# Designing a nanobody against a DUF2218 domain-containing protein

The target, a DUF2218 domain-containing protein from Actinomycetes (possibly one domain of it): MTQQSFRQTANVTIDRPARYGKQLASHIGHKVTVDTVDNGWIAHIAGGLGSITPQASTLDLVAEGVDDASLERIKDVLERHLRKFAGELDIKVDWS

The starting nanobody, numbered sequentially rather than by an antibody scheme: EVQLVESGGGLVQAGGSLRLSCVASGITISNHNMAWYRQPPGNERDWVATIYKGRLTYADSVKGRFTVSRDNAKNTLYLQMNSLEPEDTATYYCWDFNARIWGQGTLVTVSS

A model of the two together, with the target as the first chain:
């Protein structure tokens, strides 16, 4: 039986990644536990983890579920809230 | 074969304490990101606590009462549970984010 992978990454090209990263972490932190770490934030979403890491020109998102359903829910929470804040920006969130 | 095996569950009176163990075999967990979950009878599995890159994080419902630790020499993750309440009754599972495996669970029953 092949081990299932429940981890996906999106490197979102966005203006001011640190600003949007902080805004994303702060907003979802009203609903779930969010840890501030050295280069970003880790949110406890749907029984798994959502990592938010700003880089020079990207906001790097990692979704780590404990099953397929939790993985998809983590991706949805991260993507939906980022689009809410970046409403005027035409961002692409491509998970791989 | 890679396995996680939980133990230490049992029946305990409200206000009591238990220490759960999650023993890993077939892998070394010393730097792994891991978590404890619980599934109350007839309910969905809930997150309890996480160790991620050395940082410990707890669900609000257990913060201040539960403590995660790891003993590298014994290749074991622990959950110390104090001031137990009947609402803590559940099967407790450990999960390894790096190895992507679950343990089989250990039942904790807290009576009033």
């Amino acid at each position: 039986m092949t081990q299932q992978s429940f981890r996906q990454t999106a490197n979102v090209t966005i203006d001011r990644p640190a600003r949007y990263g902080k805004q994303l972490a702060s907003h979802i932190g009203h609903k779930v536990t969010v840890d501030t770490v050295d280069n970003g934030w880790i949110a406890h979403i749907a029984g798994g983890l959502g990592s938010i890491t700003p880089q020079a020109s990207t906001l790097d998102l990692v979704a780590e579920g404990v099953d397929d359903a939790s993985l998809e829910r983590i991706k949805d929470v991260l993507e939906r809230h980022l689009r809410k804040f970046a409403g005027e920006l035409d961002i692409k969130v491509d998970w791989s | 074969e890679v396995q996680l095996v939980e133990s230490g569950g049992g029946l305990v009176q409200a206000g009591g304490s238990l220490r759960l163990s999650c023993v890993a075999s077939g892998i070394t967990i010393s730097n792994h990101n891991m978590a404890w979950y619980r599934q109350p009878p007839g309910n969905e599995r809930d997150w309890v606590a996480t160790i991620y890159k050395g940082r410990l994080t707890y669900a609000d419902s257990v913060k201040g009462r539960f403590t995660v630790s790891r003993d590298n020499a014994k290749n074991t993750l622990y959950l110390q549970m104090n001031s137990l309440e009947p609402e803590d009754t559940a099967t407790y599972y450990c999960w390894d984010f790096n190895a992507r495996i679950w343990g089989q669970g250990t039942l904790v029953t807290v009576s009033s």

All structures and binding changes described here are computed predictions, not measurements.

Round 1. With aspartate in place of Thr50, in CDR2, the nanobody is a much poorer predicted binder. The threonine only grazes the target's His44 and Leu49, and the mutant cannot be placed reliably on the target. A charge may be costly beside the leucine, where it could lose contact with water.

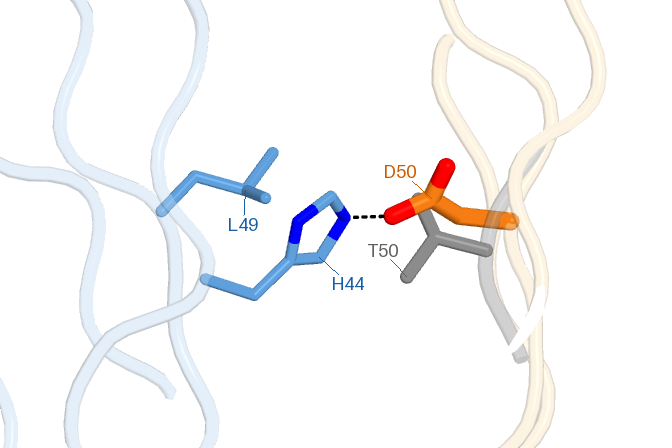
Aspartate (orange) in place of Thr50 (gray), with the target's His44 and Leu49 (blue). Here and below, any dashes link polar atoms that lie close in one sampled model; the text follows the consensus of the predictions, so the two can differ.

Round 2. Tyrosine in place of Thr50 lowers predicted affinity. The binding orientation is again uncertain. Since an uncharged ring also fares poorly, space near the target's His44 and Leu49 may be limited. The starting sequence remains the working design.

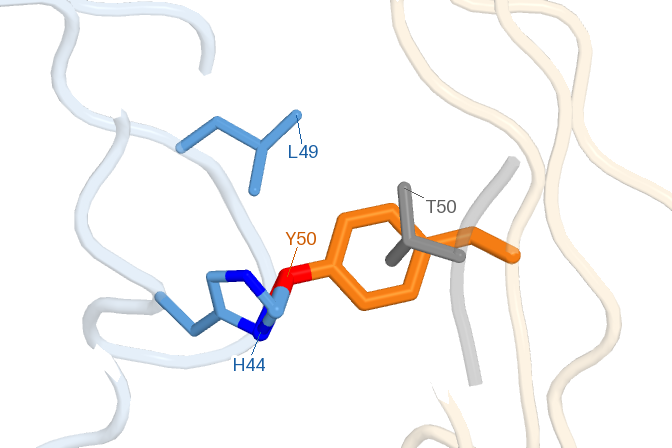
Tyrosine in place of Thr50, with the target's His44 and Leu49.

Round 3. Valine in place of Thr57, with histidines in place of Phe97 and Arg100, is predicted to weaken binding greatly. In the working design, Thr57 hydrogen-bonds to the target's Asp35, while in CDR3 Phe97 rests against its Leu49, Glu64 and Val66 and Arg100 meets its Arg7. Valine lacks a hydroxyl and histidine is more polar than phenylalanine, but no dependable model emerges to separate these effects.

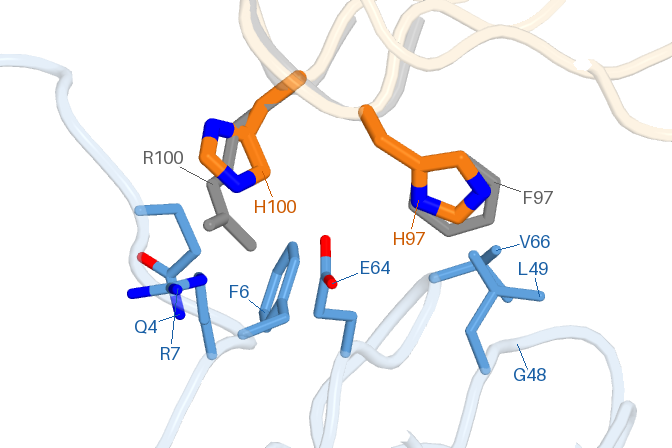
Histidines in place of Phe97 and Arg100, with target residues including Arg7, Leu49, Glu64 and Val66.

Round 4. Serine in place of Arg55, threonine in place of Leu56 and serine in place of Thr57 together increase predicted affinity. Position 55 gives up a salt bridge to the target's Asp38, and position 56 has no lasting contact before or after. Ser57 keeps the hydrogen bond to the target's Asp35 but no longer leans on Thr33 and His44. Meanwhile the binder's Tyr52 leaves the target's Leu49 and gains hydrogen bonds to Asp35 and His44. Smaller neighbors may let this tyrosine settle better, though no single mutation can be credited. All three enter the working design.

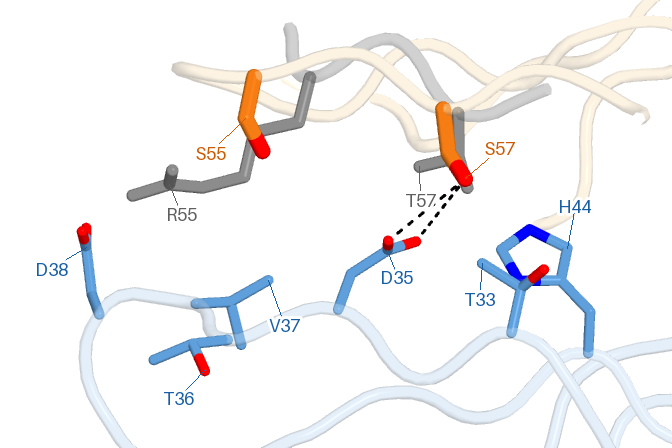
Serines in place of Arg55 and Thr57, with target residues including Thr33, Asp35, Asp38 and His44.

Round 5. Aspartate in place of Thr28 leaves predicted affinity essentially unchanged. Neither side chain at this CDR1 position stays in contact with the target, and the threonine is retained.

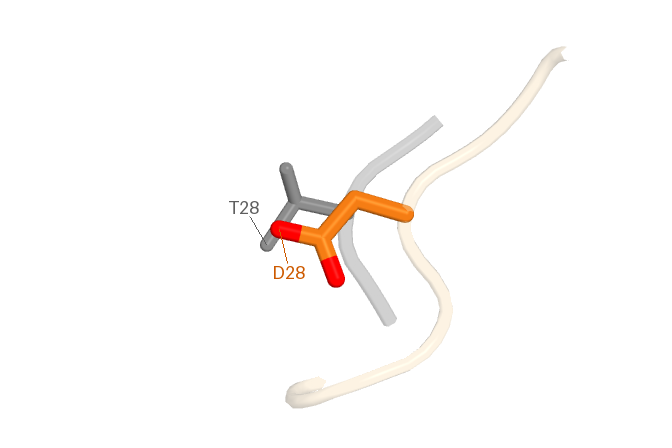
Aspartate in place of Thr28, with no target residue near enough to show.

Round 6. Predicted affinity falls sharply with tyrosine in place of Ser57, glycine in place of Phe97 and lysine in place of Arg100. Glycine removes the ring that covers the target's Gly48, Leu49 and Glu64, and tyrosine may be too long to reproduce the serine's bond to Asp35. Lysine keeps a positive charge at the position facing the target's Arg7. With the complex uncertain, these explanations remain tentative.

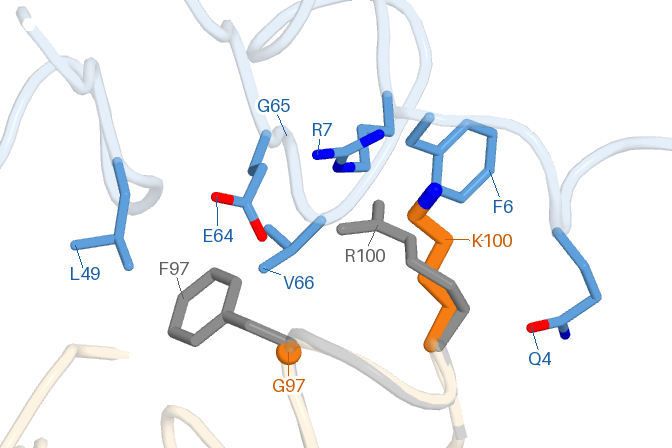
Glycine in place of Phe97 and lysine in place of Arg100, overlaid on the earlier pose, with target residues including Arg7, Leu49 and Glu64.

Round 7. Glutamate in place of Ser30 gives a better predicted binder. Neither residue at this CDR1 position makes a persistent contact with the target, so the contacts do not explain the gain. Glu30 joins the working design.

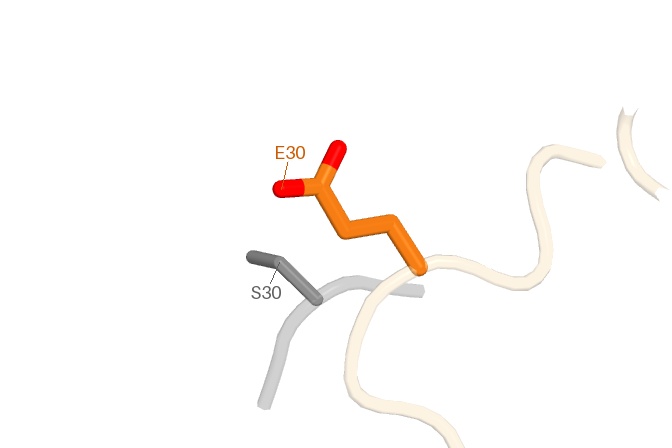
Glutamate in place of Ser30, with no target residue close enough to draw.

Round 8. With phenylalanine in place of Ile29, tyrosine in place of Asn33 and aspartate in place of Asn98, predicted affinity is far lower. Of the original residues only Asn33 reaches the target, brushing Leu49. The new rings might disturb CDR1 or crowd the interface, but the mutant's placement is too doubtful to tell.

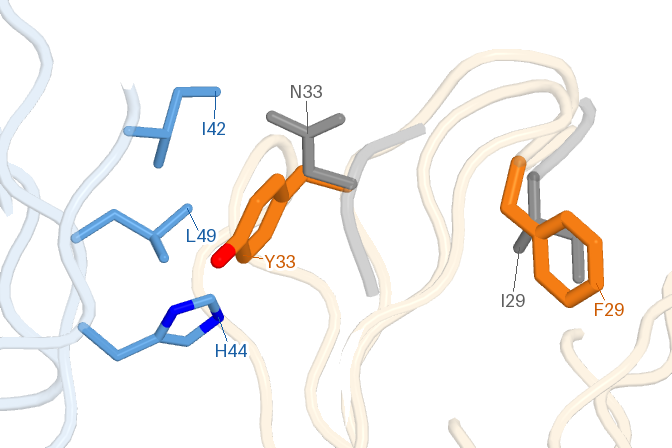
Phenylalanine in place of Ile29 and tyrosine in place of Asn33, overlaid on the earlier pose, with the target's Ile42, His44 and Leu49.

Round 9. Tyrosine in place of Arg100 is predicted to strengthen binding. The arginine makes only glancing contact with the target's Gln3, Ser5, Phe6 and Arg7, whereas the tyrosine lies against the last three. A neutral ring probably suits this patch because it offers a broad surface without setting a positive charge beside Arg7. Tyr100 is carried forward.

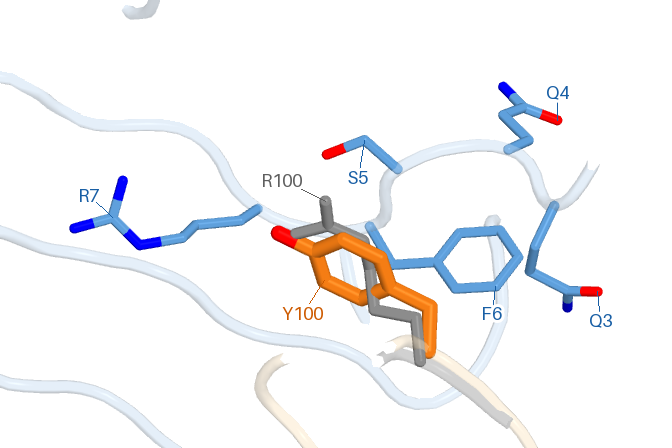
Tyrosine in place of Arg100, with the target's Gln3 through Arg7.

Round 10. Tyrosine in place of Asn33, this time alone, makes a much poorer predicted binder. The asparagine lightly touches the target's Leu49 and Glu64. The tyrosine instead hydrogen-bonds to Asp35 and His44 and presses against Val37 and Ile42, and the whole nanobody shifts. The binder's Tyr52 trades the target's Asp35 for Val37 and Asp38, and its framework Tyr37 loses a hydrogen bond to the backbone of the target's Gly47. The new contacts apparently cannot repay those displaced, and this mutation may also account for the loss in round 8.

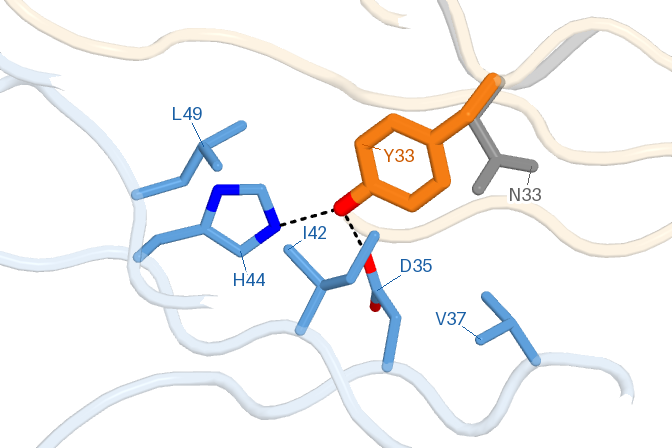
Tyrosine in place of Asn33, with the old binder overlaid on the new pose and the target's Asp35, Val37, Ile42, His44 and Leu49.

Round 11. Phenylalanine in place of Ile29, tyrosine in place of Asn33 and lysine in place of Tyr100 decrease predicted affinity steeply. No trustworthy arrangement is found. Tyr33 is already unfavorable alone, and lysine removes the ring from the target's Ser5, Phe6 and Arg7, so little can be inferred about Phe29.

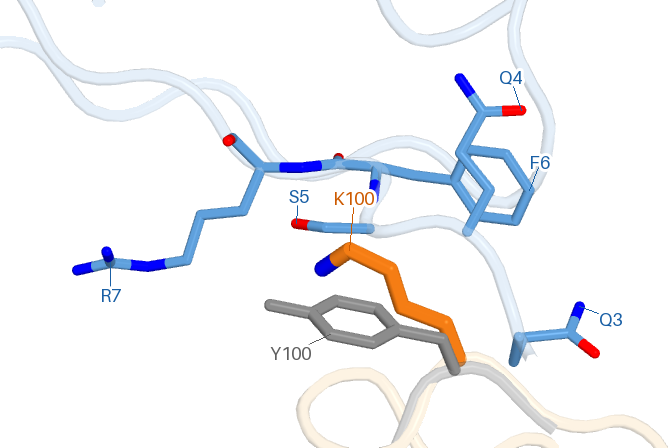
Lysine in place of Tyr100, overlaid on the earlier pose, with the target's Gln3 through Arg7.

Round 12. Predicted affinity is lower with valine in place of Tyr100. Valine still touches the target's Phe6 but not Ser5 or Arg7, and the binder's Trp95 also loses contact with Phe6. Being uncharged thus seems insufficient here, and the ring's reach probably matters too.

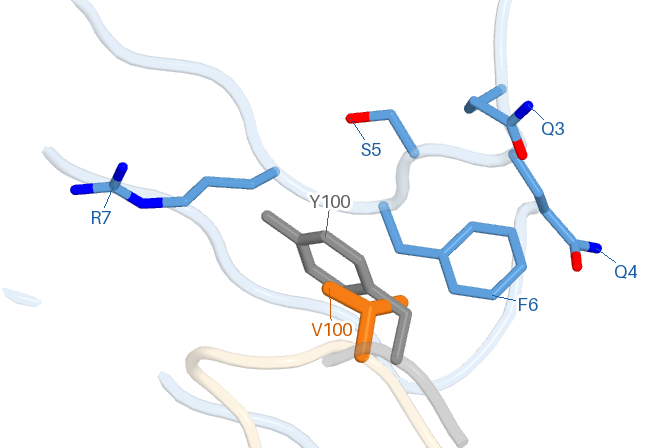
Valine in place of Tyr100, with the target's Gln3 through Arg7.

Round 13. Histidine in place of Thr50, glycine in place of Ser57 and glutamine in place of Tyr100 yield a far poorer predicted binder. In the working design, Thr50 now hydrogen-bonds to the target's His44, and Ser57 to its Asp35. Both hydroxyls disappear along with the ring at 100, and any of these losses could contribute. The mutant's own contacts cannot be assigned with confidence.

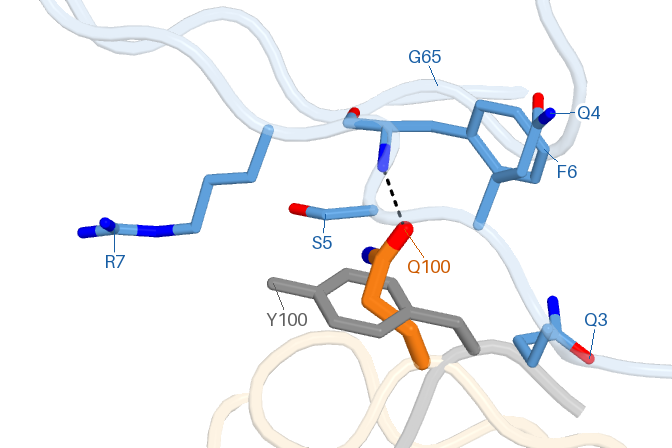
Glutamine in place of Tyr100, with the target's Gln3 through Arg7 and Gly65.

Round 14. Glycine in place of Trp95 is predicted to weaken binding severely. This CDR3 tryptophan sits against the target's Phe6 and Val66, and without it the binding orientation is unresolved. Glycine probably leaves a hole in this nonpolar patch and may also loosen the loop.

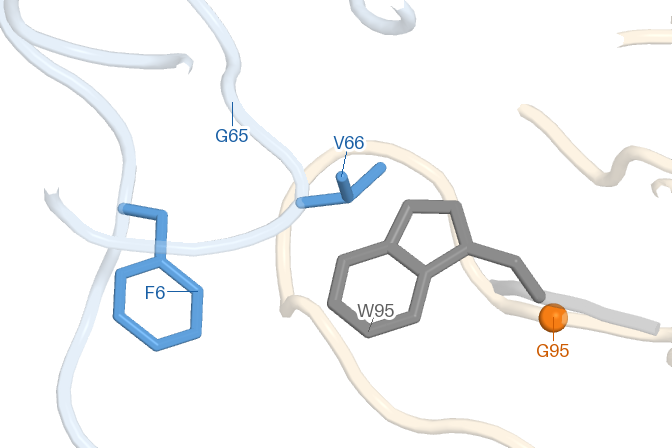
Glycine in place of Trp95, overlaid on the earlier pose, with the target's Phe6, Gly65 and Val66.

Round 15. With aspartate in place of Thr28, lysine in place of Ser55 and arginine in place of Tyr100, predicted affinity decreases greatly. Asp28 stays clear of the target, while Lys55 gains contact with the target's Asp35 and a hydrogen bond to the Thr36 backbone. Arg100 bonds to the backbone of the target's Gln4 and touches Ser5, but the contacts from 100 to Phe6 and Arg7 go, as does that from Trp95 to Phe6. Round 9 makes the lost tyrosine a likely contributor, though Lys55 may share responsibility.

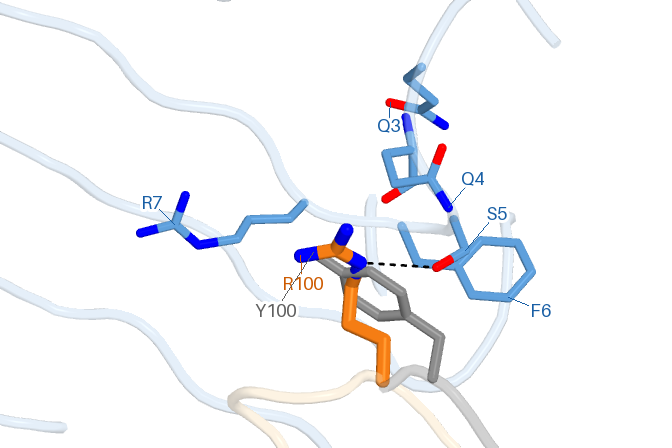
Arginine in place of Tyr100, with the target's Gln3 through Arg7.

Round 16. Serine in place of Thr50, tyrosine in place of Trp95 and leucine in place of Phe97 leave predicted affinity much lower. Each keeps some of the original chemistry but is smaller. Together they may underfill the surface around the target's Phe6, His44, Leu49 and Val66, although the complex is too uncertain to show this.

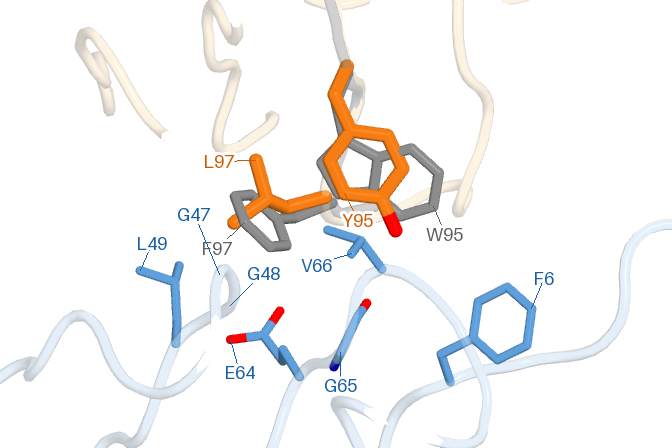
Tyrosine in place of Trp95 and leucine in place of Phe97, overlaid on the earlier pose, with target residues including Phe6, Leu49, Glu64 and Val66.

Round 17. Tryptophan in place of Tyr52 causes a large decrease in predicted affinity. The larger ring keeps contact with the target's Asp35 and Ile42 and extends to Val37, but both hydrogen bonds, to Asp35 and His44, vanish. The tyrosine hydroxyl, which can both donate and accept, appears to matter more than added surface.

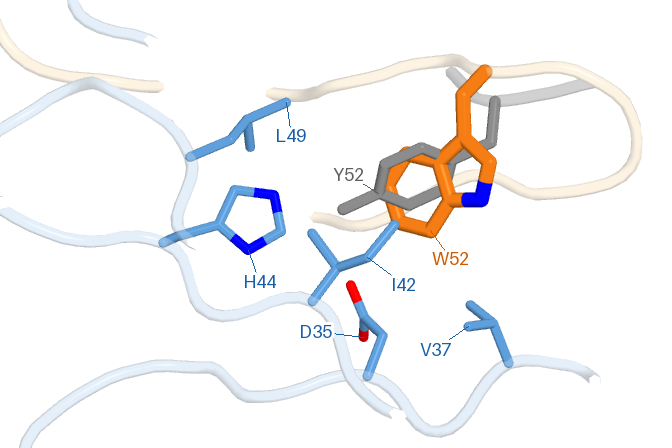
Tryptophan in place of Tyr52, with the target's Asp35, Val37, Ile42, His44 and Leu49.

The best design is the working design from round 9, carrying Glu30, Ser55, Thr56, Ser57 and Tyr100. Its predicted affinity is far higher than that of the starting nanobody, and its interface is modelled with moderate confidence.

Its sequence: EVQLVESGGGLVQAGGSLRLSCVASGITIENHNMAWYRQPPGNERDWVATIYKGSTSYADSVKGRFTVSRDNAKNTLYLQMNSLEPEDTATYYCWDFNAYIWGQGTLVTVSS

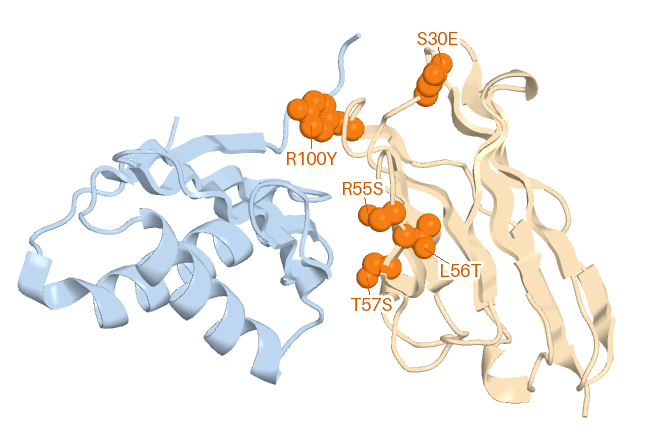
The final complex, with the target pale blue, the binder pale orange and the side chains that differ from the start as orange spheres.

For this target, the predictions favor hydroxyl groups in CDR2 and aromatic rings in CDR3. The target's Asp35 and His44 take hydrogen bonds from the binder's Thr50, Tyr52 and Ser57, with Tyr52 reaching both. The binder's Trp95 covers the target's Phe6 and Val66, Phe97 covers Gly48, Leu49, Glu64 and Val66, and Tyr100 covers Ser5, Phe6 and Arg7. Framework residues Tyr37, Trp47 and Trp102, never varied, complete the interface at the target's Gly47, Thr33 and His44, and Val66, respectively. Glu30 is also favored, for reasons the contacts leave open.

The predictions disfavor aspartate or tyrosine at binder position 50, tyrosine at 33, tryptophan at 52, glycine at 95, and valine or arginine at 100. Phe97 and the small hydroxyl side chain at 57 seem worth keeping, though they are changed only alongside other mutations. New contacts are best avoided when they come at the cost of the hydrogen bonds and ring contacts already in place.